User: The target is an EthD domain-containing protein: MAGAQVIVAYPRNKDSTFNKEYYLSTHMPLVAKYWKKHGLKSYAVTELQADAPYSYSVVMEFESYEGWGAAGGDANTKEVMEDIKNFSNEHPVLLHGNVIGRETV

The starting nanobody, numbered sequentially along its chain: QWQLVESGGGLVQAGGSLRLSCTASGFTVSDSIMGWYRQTAGNEREWVAFIFRSGSTSYADSVKGRFTISRDNAKNTVYLQMNSLKPEDTAVYYCATFWSARRGSYSWGQGTPVTVSS

Here is the predicted structure of the unmutated complex.
Amino acid sequence: MAGAQVIVAYPRNKDSTFNKEYYLSTHMPLVAKYWKKHGLKSYAVTELQADAPYSYSVVMEFESYEGWGAAGGDANTKEVMEDIKNFSNEHPVLLHGNVIGRETV
Amino acid sequence: QWQLVESGGGLVQAGGSLRLSCTASGFTVSDSIMGWYRQTAGNEREWVAFIFRSGSTSYADSVKGRFTISRDNAKNTVYLQMNSLKPEDTAVYYCATFWSARRGSYSWGQGTPVTVSS
């Protein structure tokens, strides 16, 4: 199955802050808890290089794009979104789409 | 304040059509990913359709070919054209803004009920 990918990236500006310990220990476990039933299979968090216009990103793998759509409708998703203020003072960028190729090399 | 107001719901016979409207205030619909969801009593909201900032669209399998999402930027309004309606389409329909590059916020309308009778 092809699946879907959702990418969240947190902008890097002069006064940006990001609490990576909270993100890894609390926020992403909360996301996984609520979205597993919608087909969230895995996520990878990246601390981006210092000259990148984003400081942190996550790539989430969903079983299907429809599962990602369903995650948006989950009553618990409000809690996920409201939790962002606990680790970041930025509004993240969201990218999402269908996976059109997948290989292990 | 961001507001989304749905309208156009009602009672319709199976096989019929309805067009739902969602008018936004406080933000521009073309700067956001806009979506339609629907909900029956005792169930979670089911995703129906997205319209992306580019104008590209995506649909749930259960509505593909029967429903069309569109927008009119001059009226700051998103539409859901629902054709070939089935009793299974009976629900409260919600418009939602999903994400914006500038805001990243999550907001819902109050919903508009649709009943499809046999």
């Amino acid at each position: 199955m092809a699946g879907a990918q959702v990418i969240v990236a947190y902008p890097r500006n002069k006064d940006s802050t990001f609490n990576k310990e909270y993100y890894l220990s609390t926020h992403m476990p909360l996301v996984a808890k609520y979205w597993k039933k919608h087909g969230l299979k895995s996520y990878a968090v990246t601390e981006l290089q210092a000259d990148a216009p984003y400081s942190y990103s996550v790539v989430m793998e969903f079983e299907s794009y429809e599962g990602w759509g369903a995650a948006g409708g989950d009553a618990n998703t409000k809690e996920v979104m409201e939790d962002i203020k606990n680790f970041s003072n930025e509004h993240p960028v969201l990218l999402h789409g269908n996976v059109i190729g997948r290989e292990t090399v | 304040q961001w507001q989304l107001v749905e309208s156009g719901g009602g009672l319709v016979q199976a096989g019929g059509s309805l067009r739902l409207s969602c008018t936004a205030s406080g933000f521009t619909v073309s700067d956001s990913i806009m979506g339609w969801y629907r909900q029956t009593a005792g169930n979670e909201r089911e995703w129906v359709a997205f319209i992306f900032r580019s104008g590209s669209t995506s649909y749930a399998d259960s509505v593909k070919g029967r429903f069309t999402i569109s927008r009119d930027n001059a009226k700051n309004t998103v539409y859901l054209q629902m054709n070939s309606l089935k009793p299974e389409d009976t629900a409260v329909y919600y418009c939602a803004t999903f994400w914006s590059a500038r805001r990243g916020s999550y907001s819902w309308g109050q919903g508009t009920p649709v009943t499809v009778s046999s």

Advisor: The structures and the effects on binding are all computed rather than measured, with each outcome reflecting how a structure prediction model judges the interface.

User: What does the binder do with leucine in place of Trp99 and threonine in place of Tyr106?

Advisor: This mutant scores below its parent, the starting design, which is kept. In the parent's CDR3, Trp99 lies against the target's Met81, Pro92 and Leu94, while Tyr106 rests on target Thr77 and Met81 and hydrogen-bonds to the backbone of Gly72. The mutant cannot be placed reliably. Losing aromatic surface may be the cause, but the substitutions cannot be judged separately.

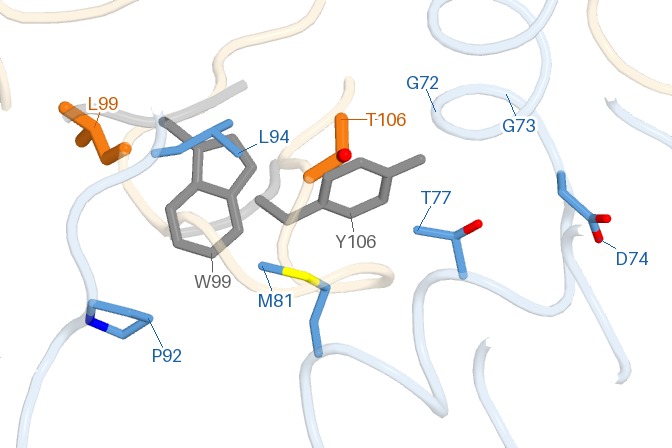
Leucine for Trp99 and threonine for Tyr106, overlaid on the parent's pose near target Gly72, Met81 and Leu94, with old side chains gray, new ones orange and target residues blue. Throughout, dashed lines are the polar contacts of just the one model drawn; the text goes by what most predictions agree on, which may be fewer bonds.

User: What about glycine in place of Arg103 and arginine in place of Tyr106?

Advisor: The pair also scores below the parent and is dropped. Binder Arg103 hydrogen-bonds through its backbone to target His91. Glycine could do that too, but may loosen the loop, while arginine replaces the ring at 106 with a flexible, charged chain. With no dependable pose, these explanations are tentative.

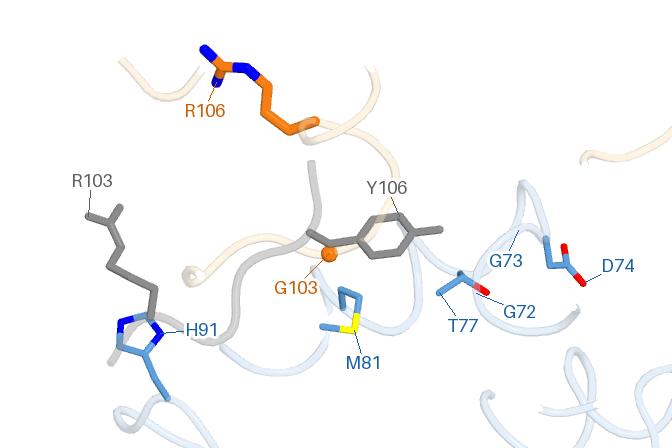
Glycine for Arg103 and arginine for Tyr106, overlaid on the parent's pose near target Gly72, Thr77 and His91.

User: And aspartate in place of Arg102, with alanine in place of Gly104?

Advisor: This one scores above the parent and replaces it. Binder residue 102 only grazes target His91, before and after. Ala104 keeps a faint contact with target Met81 and now brushes Ile84, while binder Phe98 loses its packing against target Trp68. Alanine may steady CDR3 beside these nonpolar residues, but the contacts do little to explain the gain.

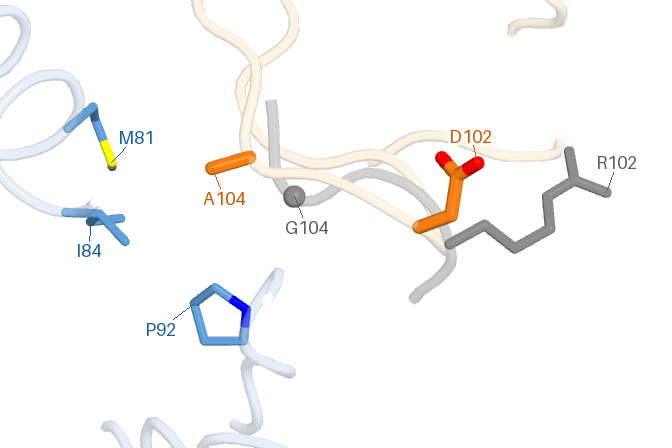
Alanine for Gly104 and aspartate for Arg102, with target Met81, Ile84 and Pro92.

User: How does valine in place of Phe50 fare with tryptophan in place of Tyr106?

Advisor: It scores below the parent, which stays. There, Phe50 of CDR2 covers the target's helical Tyr65 and Gly69, and Tyr106 hydrogen-bonds to the target backbone at Gly72 and Asp74 while leaning on Thr77 and Lys78. The mutant's placement is uncertain. Valine may be too short, or tryptophan may fit poorly where the hydroxyl-bearing ring sits.

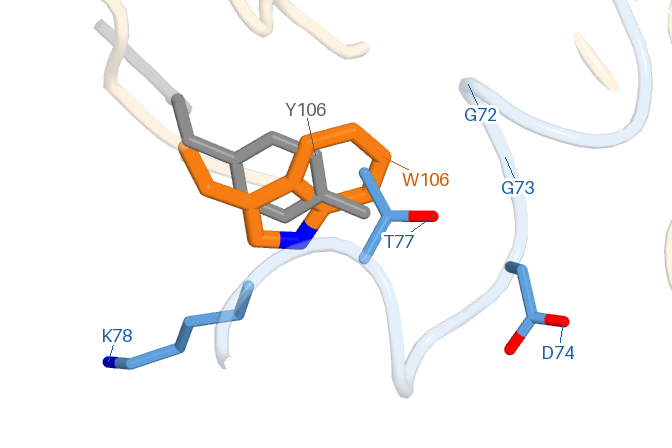
Tryptophan for Tyr106, beside target Gly72, Asp74, Thr77 and Lys78.

User: What happens with glycine in place of Asp102 and isoleucine in place of Arg103?

Advisor: The mutant scores below the parent and is set aside. Binder Arg103 lies against target His91, whereas Ile103 makes no consistent contact. Position 102 skims His91 either way. The lost packing could account for the drop, as could a more flexible loop.

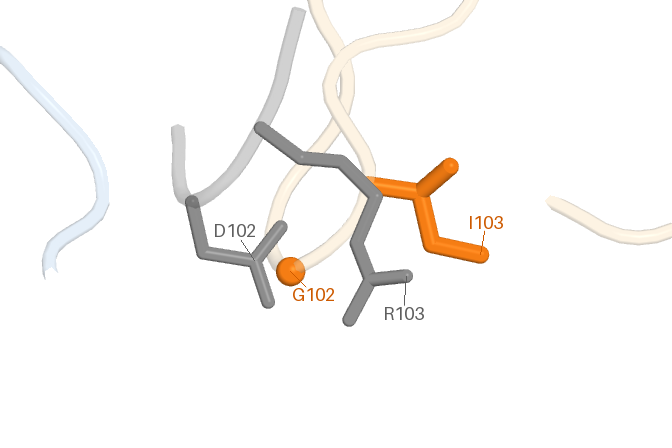
Isoleucine for Arg103 and glycine for Asp102, with the parent overlaid on the mutant's pose and no target residue near enough to draw.

User: Suppose the binder has leucine in place of Phe52 and asparagine in place of Tyr106?

Advisor: It scores about level with the parent, so neither substitution is kept. In CDR2, Leu52 retains the contact with target His96 but gives up Tyr65. The short Asn106 loses tyrosine's hydrogen bonds and only brushes target Gly72 and Thr77. Meanwhile, the binder's framework Tyr37 gains a hydrogen bond to the backbone of target Gly73, which may offset those losses.

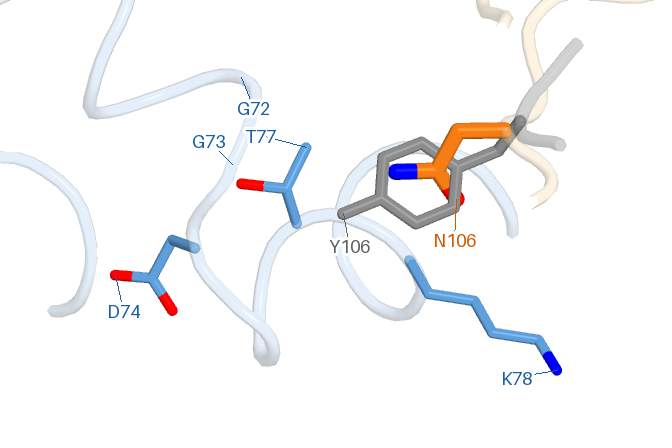
Asparagine for Tyr106, with target Gly72, Asp74 and Thr77.

User: What of tyrosine in place of Phe52 and arginine in place of Asp102?

Advisor: That combination scores below the parent and is discarded. Binder Phe52 sits against target Tyr65 and His96, where an added hydroxyl might be awkward, and arginine reverses the charge at a position just touching target His91. No trustworthy pose emerges to show which matters.

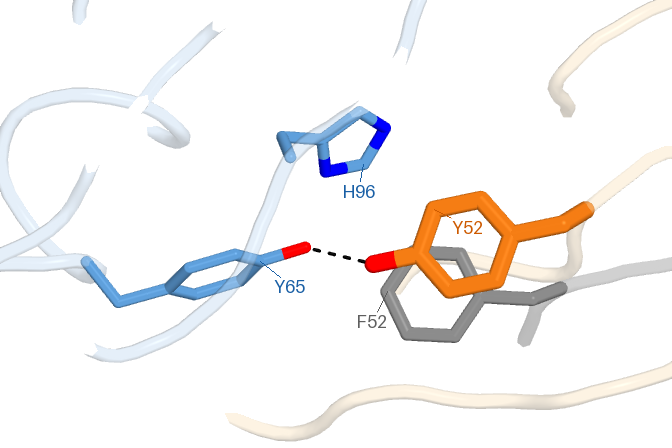
Tyrosine for Phe52, next to target Tyr65 and His96.

User: And aspartate in place of Ser58, with glycine in place of Arg103?

Advisor: This scores far below the parent, which stands. In the parent, Ser58 of CDR2 meets target Tyr65 and Arg103 meets target His91; the mutant has no reliable placement. A carboxylate is costly to shield from water beside an aromatic ring, and glycine removes arginine's packing surface, so both could contribute.

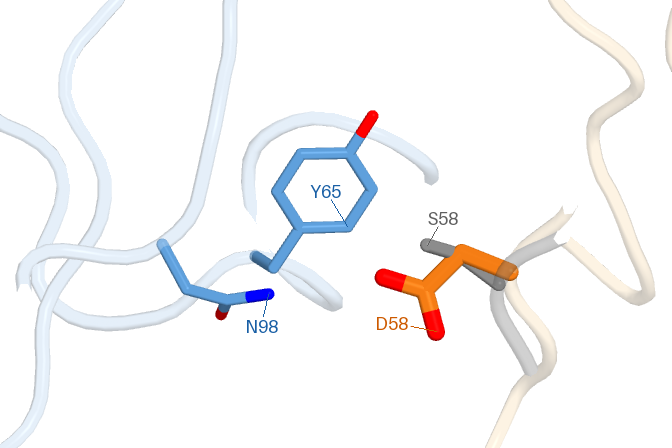
Aspartate for Ser58, near target Tyr65 and Asn98.

User: How about lysine in place of Phe50 and threonine in place of Tyr106?

Advisor: Again the mutant scores far below the parent and is dropped. Its pose is unresolved, but lysine would bring a charge to where binder Phe50 covers target Tyr65 and Gly69. Threonine is probably too short to reproduce tyrosine's hydrogen bonds to target Gly72 and Asp74.

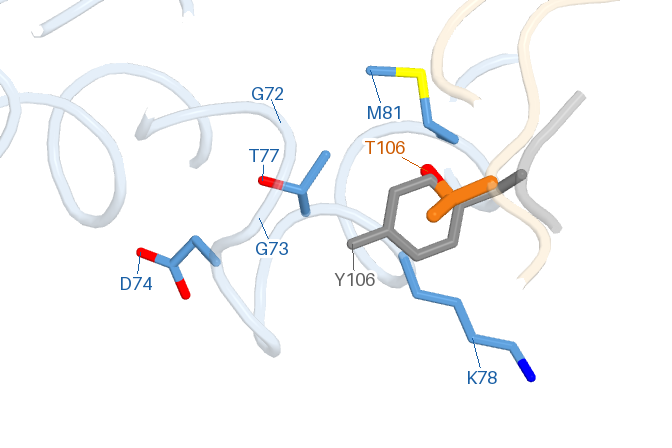
Threonine for Tyr106, with target Gly72, Asp74, Thr77 and Lys78.

User: What comes of methionine in place of Phe52 and glutamine in place of Tyr106?

Advisor: The mutant scores above the parent, and both substitutions carry forward. Met52 touches target His96 but not Tyr65. Gln106 loses target Thr77, yet keeps the Lys78 contact and the hydrogen bonds to the Gly72 and Asp74 backbone, suggesting that its amide has the reach asparagine lacks.

Elsewhere, binder Tyr37 trades packing on target Gly72 for a hydrogen bond to the Gly73 backbone. Binder Ser58 gains a hydrogen bond to target Tyr65, Phe98 regains target Trp68, and Arg103 stops resting on target His91. The benefit may therefore be spread across the interface.

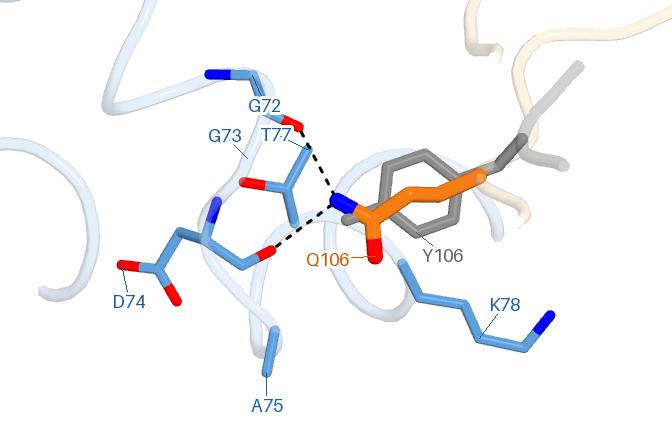
Glutamine for Tyr106, beside target Gly72, Asp74 and Lys78.

User: What about arginine in place of Asp102 and glutamate in place of Gln106?

Advisor: Together they score far below the parent and are not kept. Glu106 has no lasting target contact, plausibly because a carboxylate cannot donate hydrogen bonds to backbone carbonyls as an amide can. Arg102 merely grazes target His91, losing the backbone hydrogen bond that Asp102 makes in this parent. Binder Tyr37 also loses its bond to target Gly73, and Phe98 its contact with target Trp68.

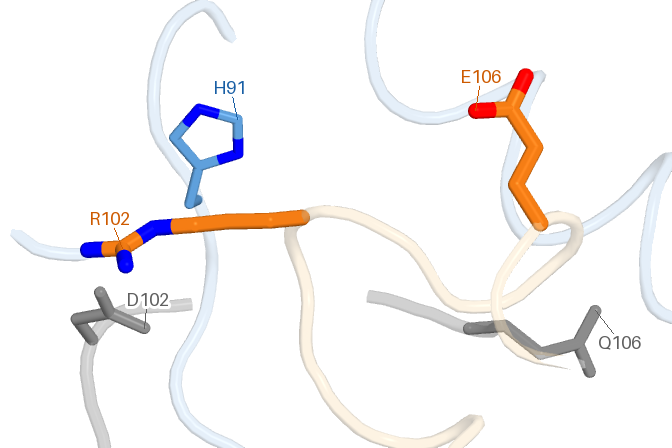
Glutamate for Gln106 and arginine for Asp102, with target His91 and the parent overlaid on the mutant's pose.

User: And asparagine in place of Phe98, with valine in place of Asp102?

Advisor: The parent stays, since this mutant scores far below it. Phe98 of CDR3 nestles against target Trp68 and Gly72, a surface that a small polar side chain would probably cover poorly. Branched valine might also disturb the backbone bond from binder position 102 to target His91. The predicted complex is too uncertain to confirm either idea.

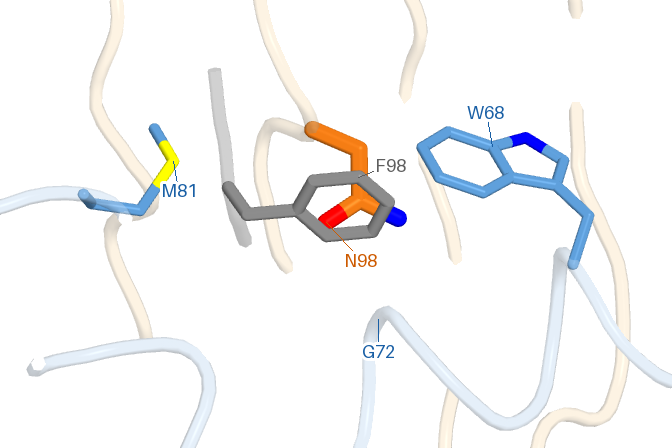
Asparagine for Phe98, among target Trp68, Gly72 and Met81.

User: How does glutamine in place of Phe50 do with tyrosine in place of Asp102?

Advisor: It scores far below the parent and goes no further. Tyr102 preserves the backbone hydrogen bond to target His91. Gln50, however, only skims target Tyr65 and His96, where phenylalanine sits snugly on Tyr65 and Gly69. Binder Tyr37 and Ser58 also lose their hydrogen bonds to target Gly73 and Tyr65, respectively. This points toward the missing ring at 50, without isolating it.

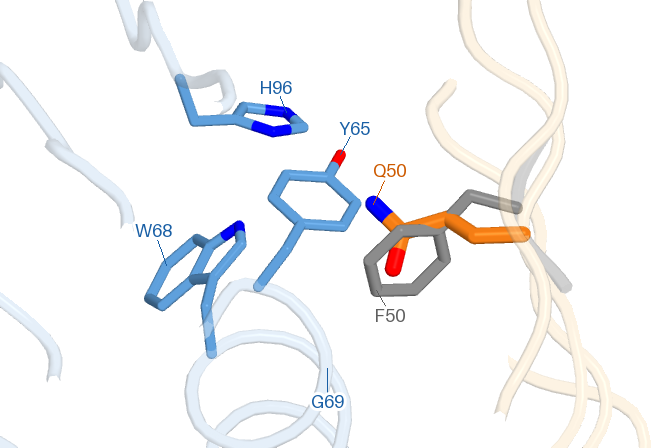
Glutamine for Phe50, with target Tyr65, Trp68, Gly69 and His96.

User: What happens with threonine in place of Met52 and alanine in place of Ser58?

Advisor: This mutant scores far above the parent and takes over. Locally it makes less contact: Thr52 only brushes target His96, and Ala58 stays against target Tyr65 without serine's hydrogen bond. The gains lie in CDR3, where Trp99 now reaches target Ile84 and Ser105 settles against target Glu82. Smaller CDR2 side chains may let the whole binder seat better, though neither substitution can be credited alone.

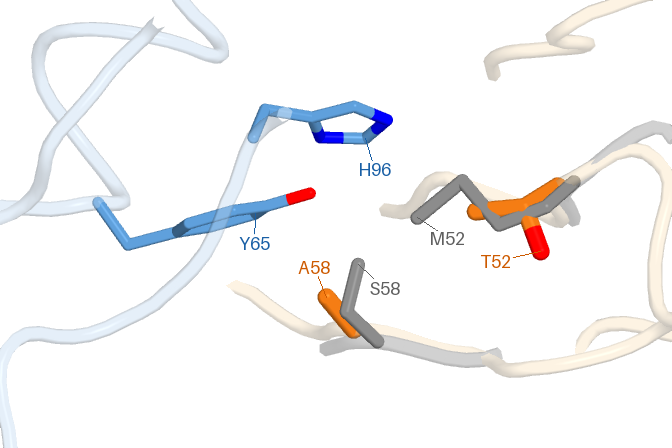
Alanine for Ser58 and threonine for Met52, beside target Tyr65 and His96.

User: What of arginine in place of Ala104 and phenylalanine in place of Gln106?

Advisor: The result scores far below the parent, which is retained. Ala104 tucks against target Met81, but Arg104 finds no stable partner. Phe106 touches target Gly72 and Lys78 but cannot make glutamine's hydrogen bonds. Binder Phe98 loses target Met81, and Trp99 loses target Ile84 and His91. New contacts from binder Tyr37, Trp99 and Arg103 to target Gly72, Val8 and His91, respectively, apparently fail to compensate.

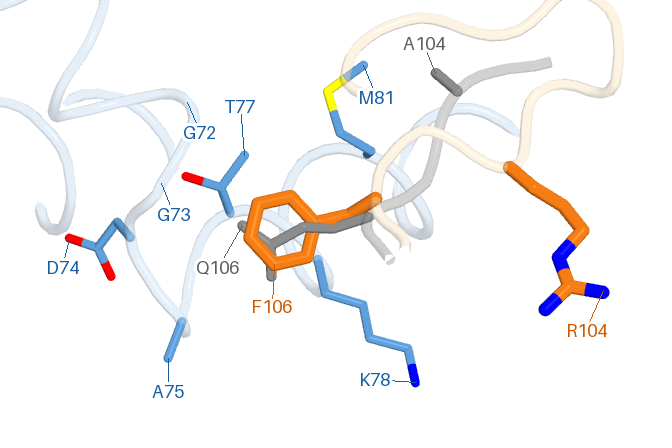
Phenylalanine for Gln106 and arginine for Ala104, with target Gly72, Asp74, Lys78 and Met81.

User: And histidine in place of Phe98, with tyrosine in place of Ser105?

Advisor: This scores far below the parent too, and is dropped. His98 hydrogen-bonds to the backbone of target Gly72 and still lies against it, but lacks phenylalanine's contacts with Trp68 and Met81. Tyr105 meets target Thr77 and Met81, giving up serine's hydrogen bond and packing with Glu82. Binder Trp99 loses target Ile84, His91 and Pro92, suggesting that the pair unsettles the fit of CDR3.

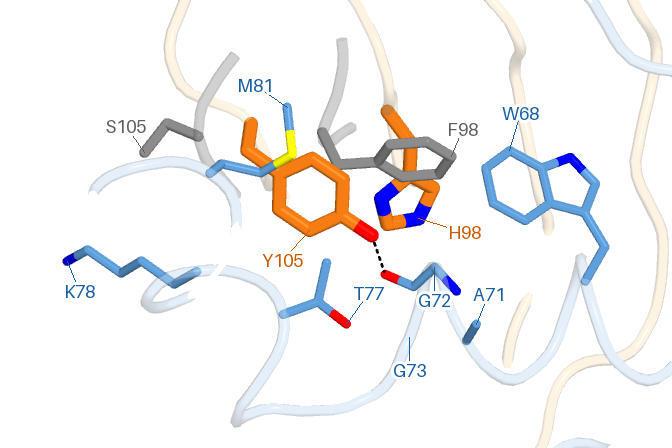
Tyrosine for Ser105 and histidine for Phe98, with target Trp68, Gly72, Thr77 and Met81.

User: Which design is best overall, and what does this target want from a binder?

Advisor: The best carries Thr52, Ala58, Asp102, Ala104 and Gln106. It scores far above the starting design, and its interface is predicted with confidence.

Its sequence: QWQLVESGGGLVQAGGSLRLSCTASGFTVSDSIMGWYRQTAGNEREWVAFITRSGSTAYADSVKGRFTISRDNAKNTVYLQMNSLKPEDTAVYYCATFWSADRASQSWGQGTPVTVSS

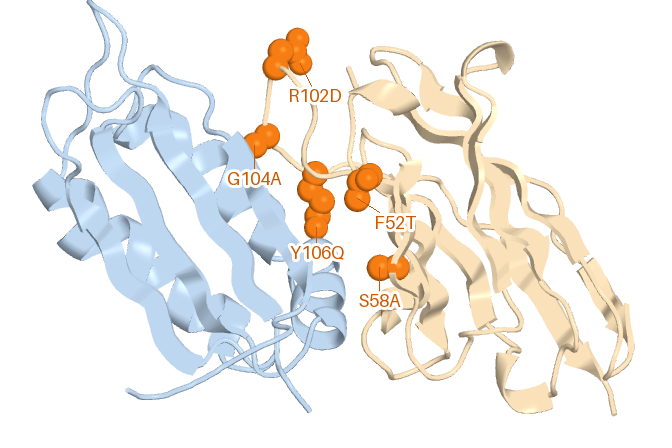
The whole final complex, with the target pale blue, the binder pale orange and side chains that differ from the start as orange spheres.

The predictions favor an aromatic core on the binder: Phe50 over target Tyr65 and Gly69, Phe98 against target Trp68, Gly72 and Met81, and Trp99 across target Met81, Ile84, His91, Pro92 and Leu94. Framework Tyr37, Trp47 and Trp108 add contacts along the target helix, and Glu44 forms a salt bridge with target Lys37, though these positions are never varied.

Around that core, they favor small side chains at binder positions 52, 58, 104 and 105, with Ser105 hydrogen-bonding to target Glu82, and they keep Asp102 and Arg103 near target His91. At binder position 106, they lean toward a neutral hydrogen-bond donor long enough to reach the target backbone at Gly72 and Asp74.

They disfavor mutants that replace the core aromatics with smaller or polar residues, put a charge at 50, 58, 104 or 106, remove Arg103, or add bulk at 105. Because every mutant carries a pair of substitutions, each preference at a single position remains an inference.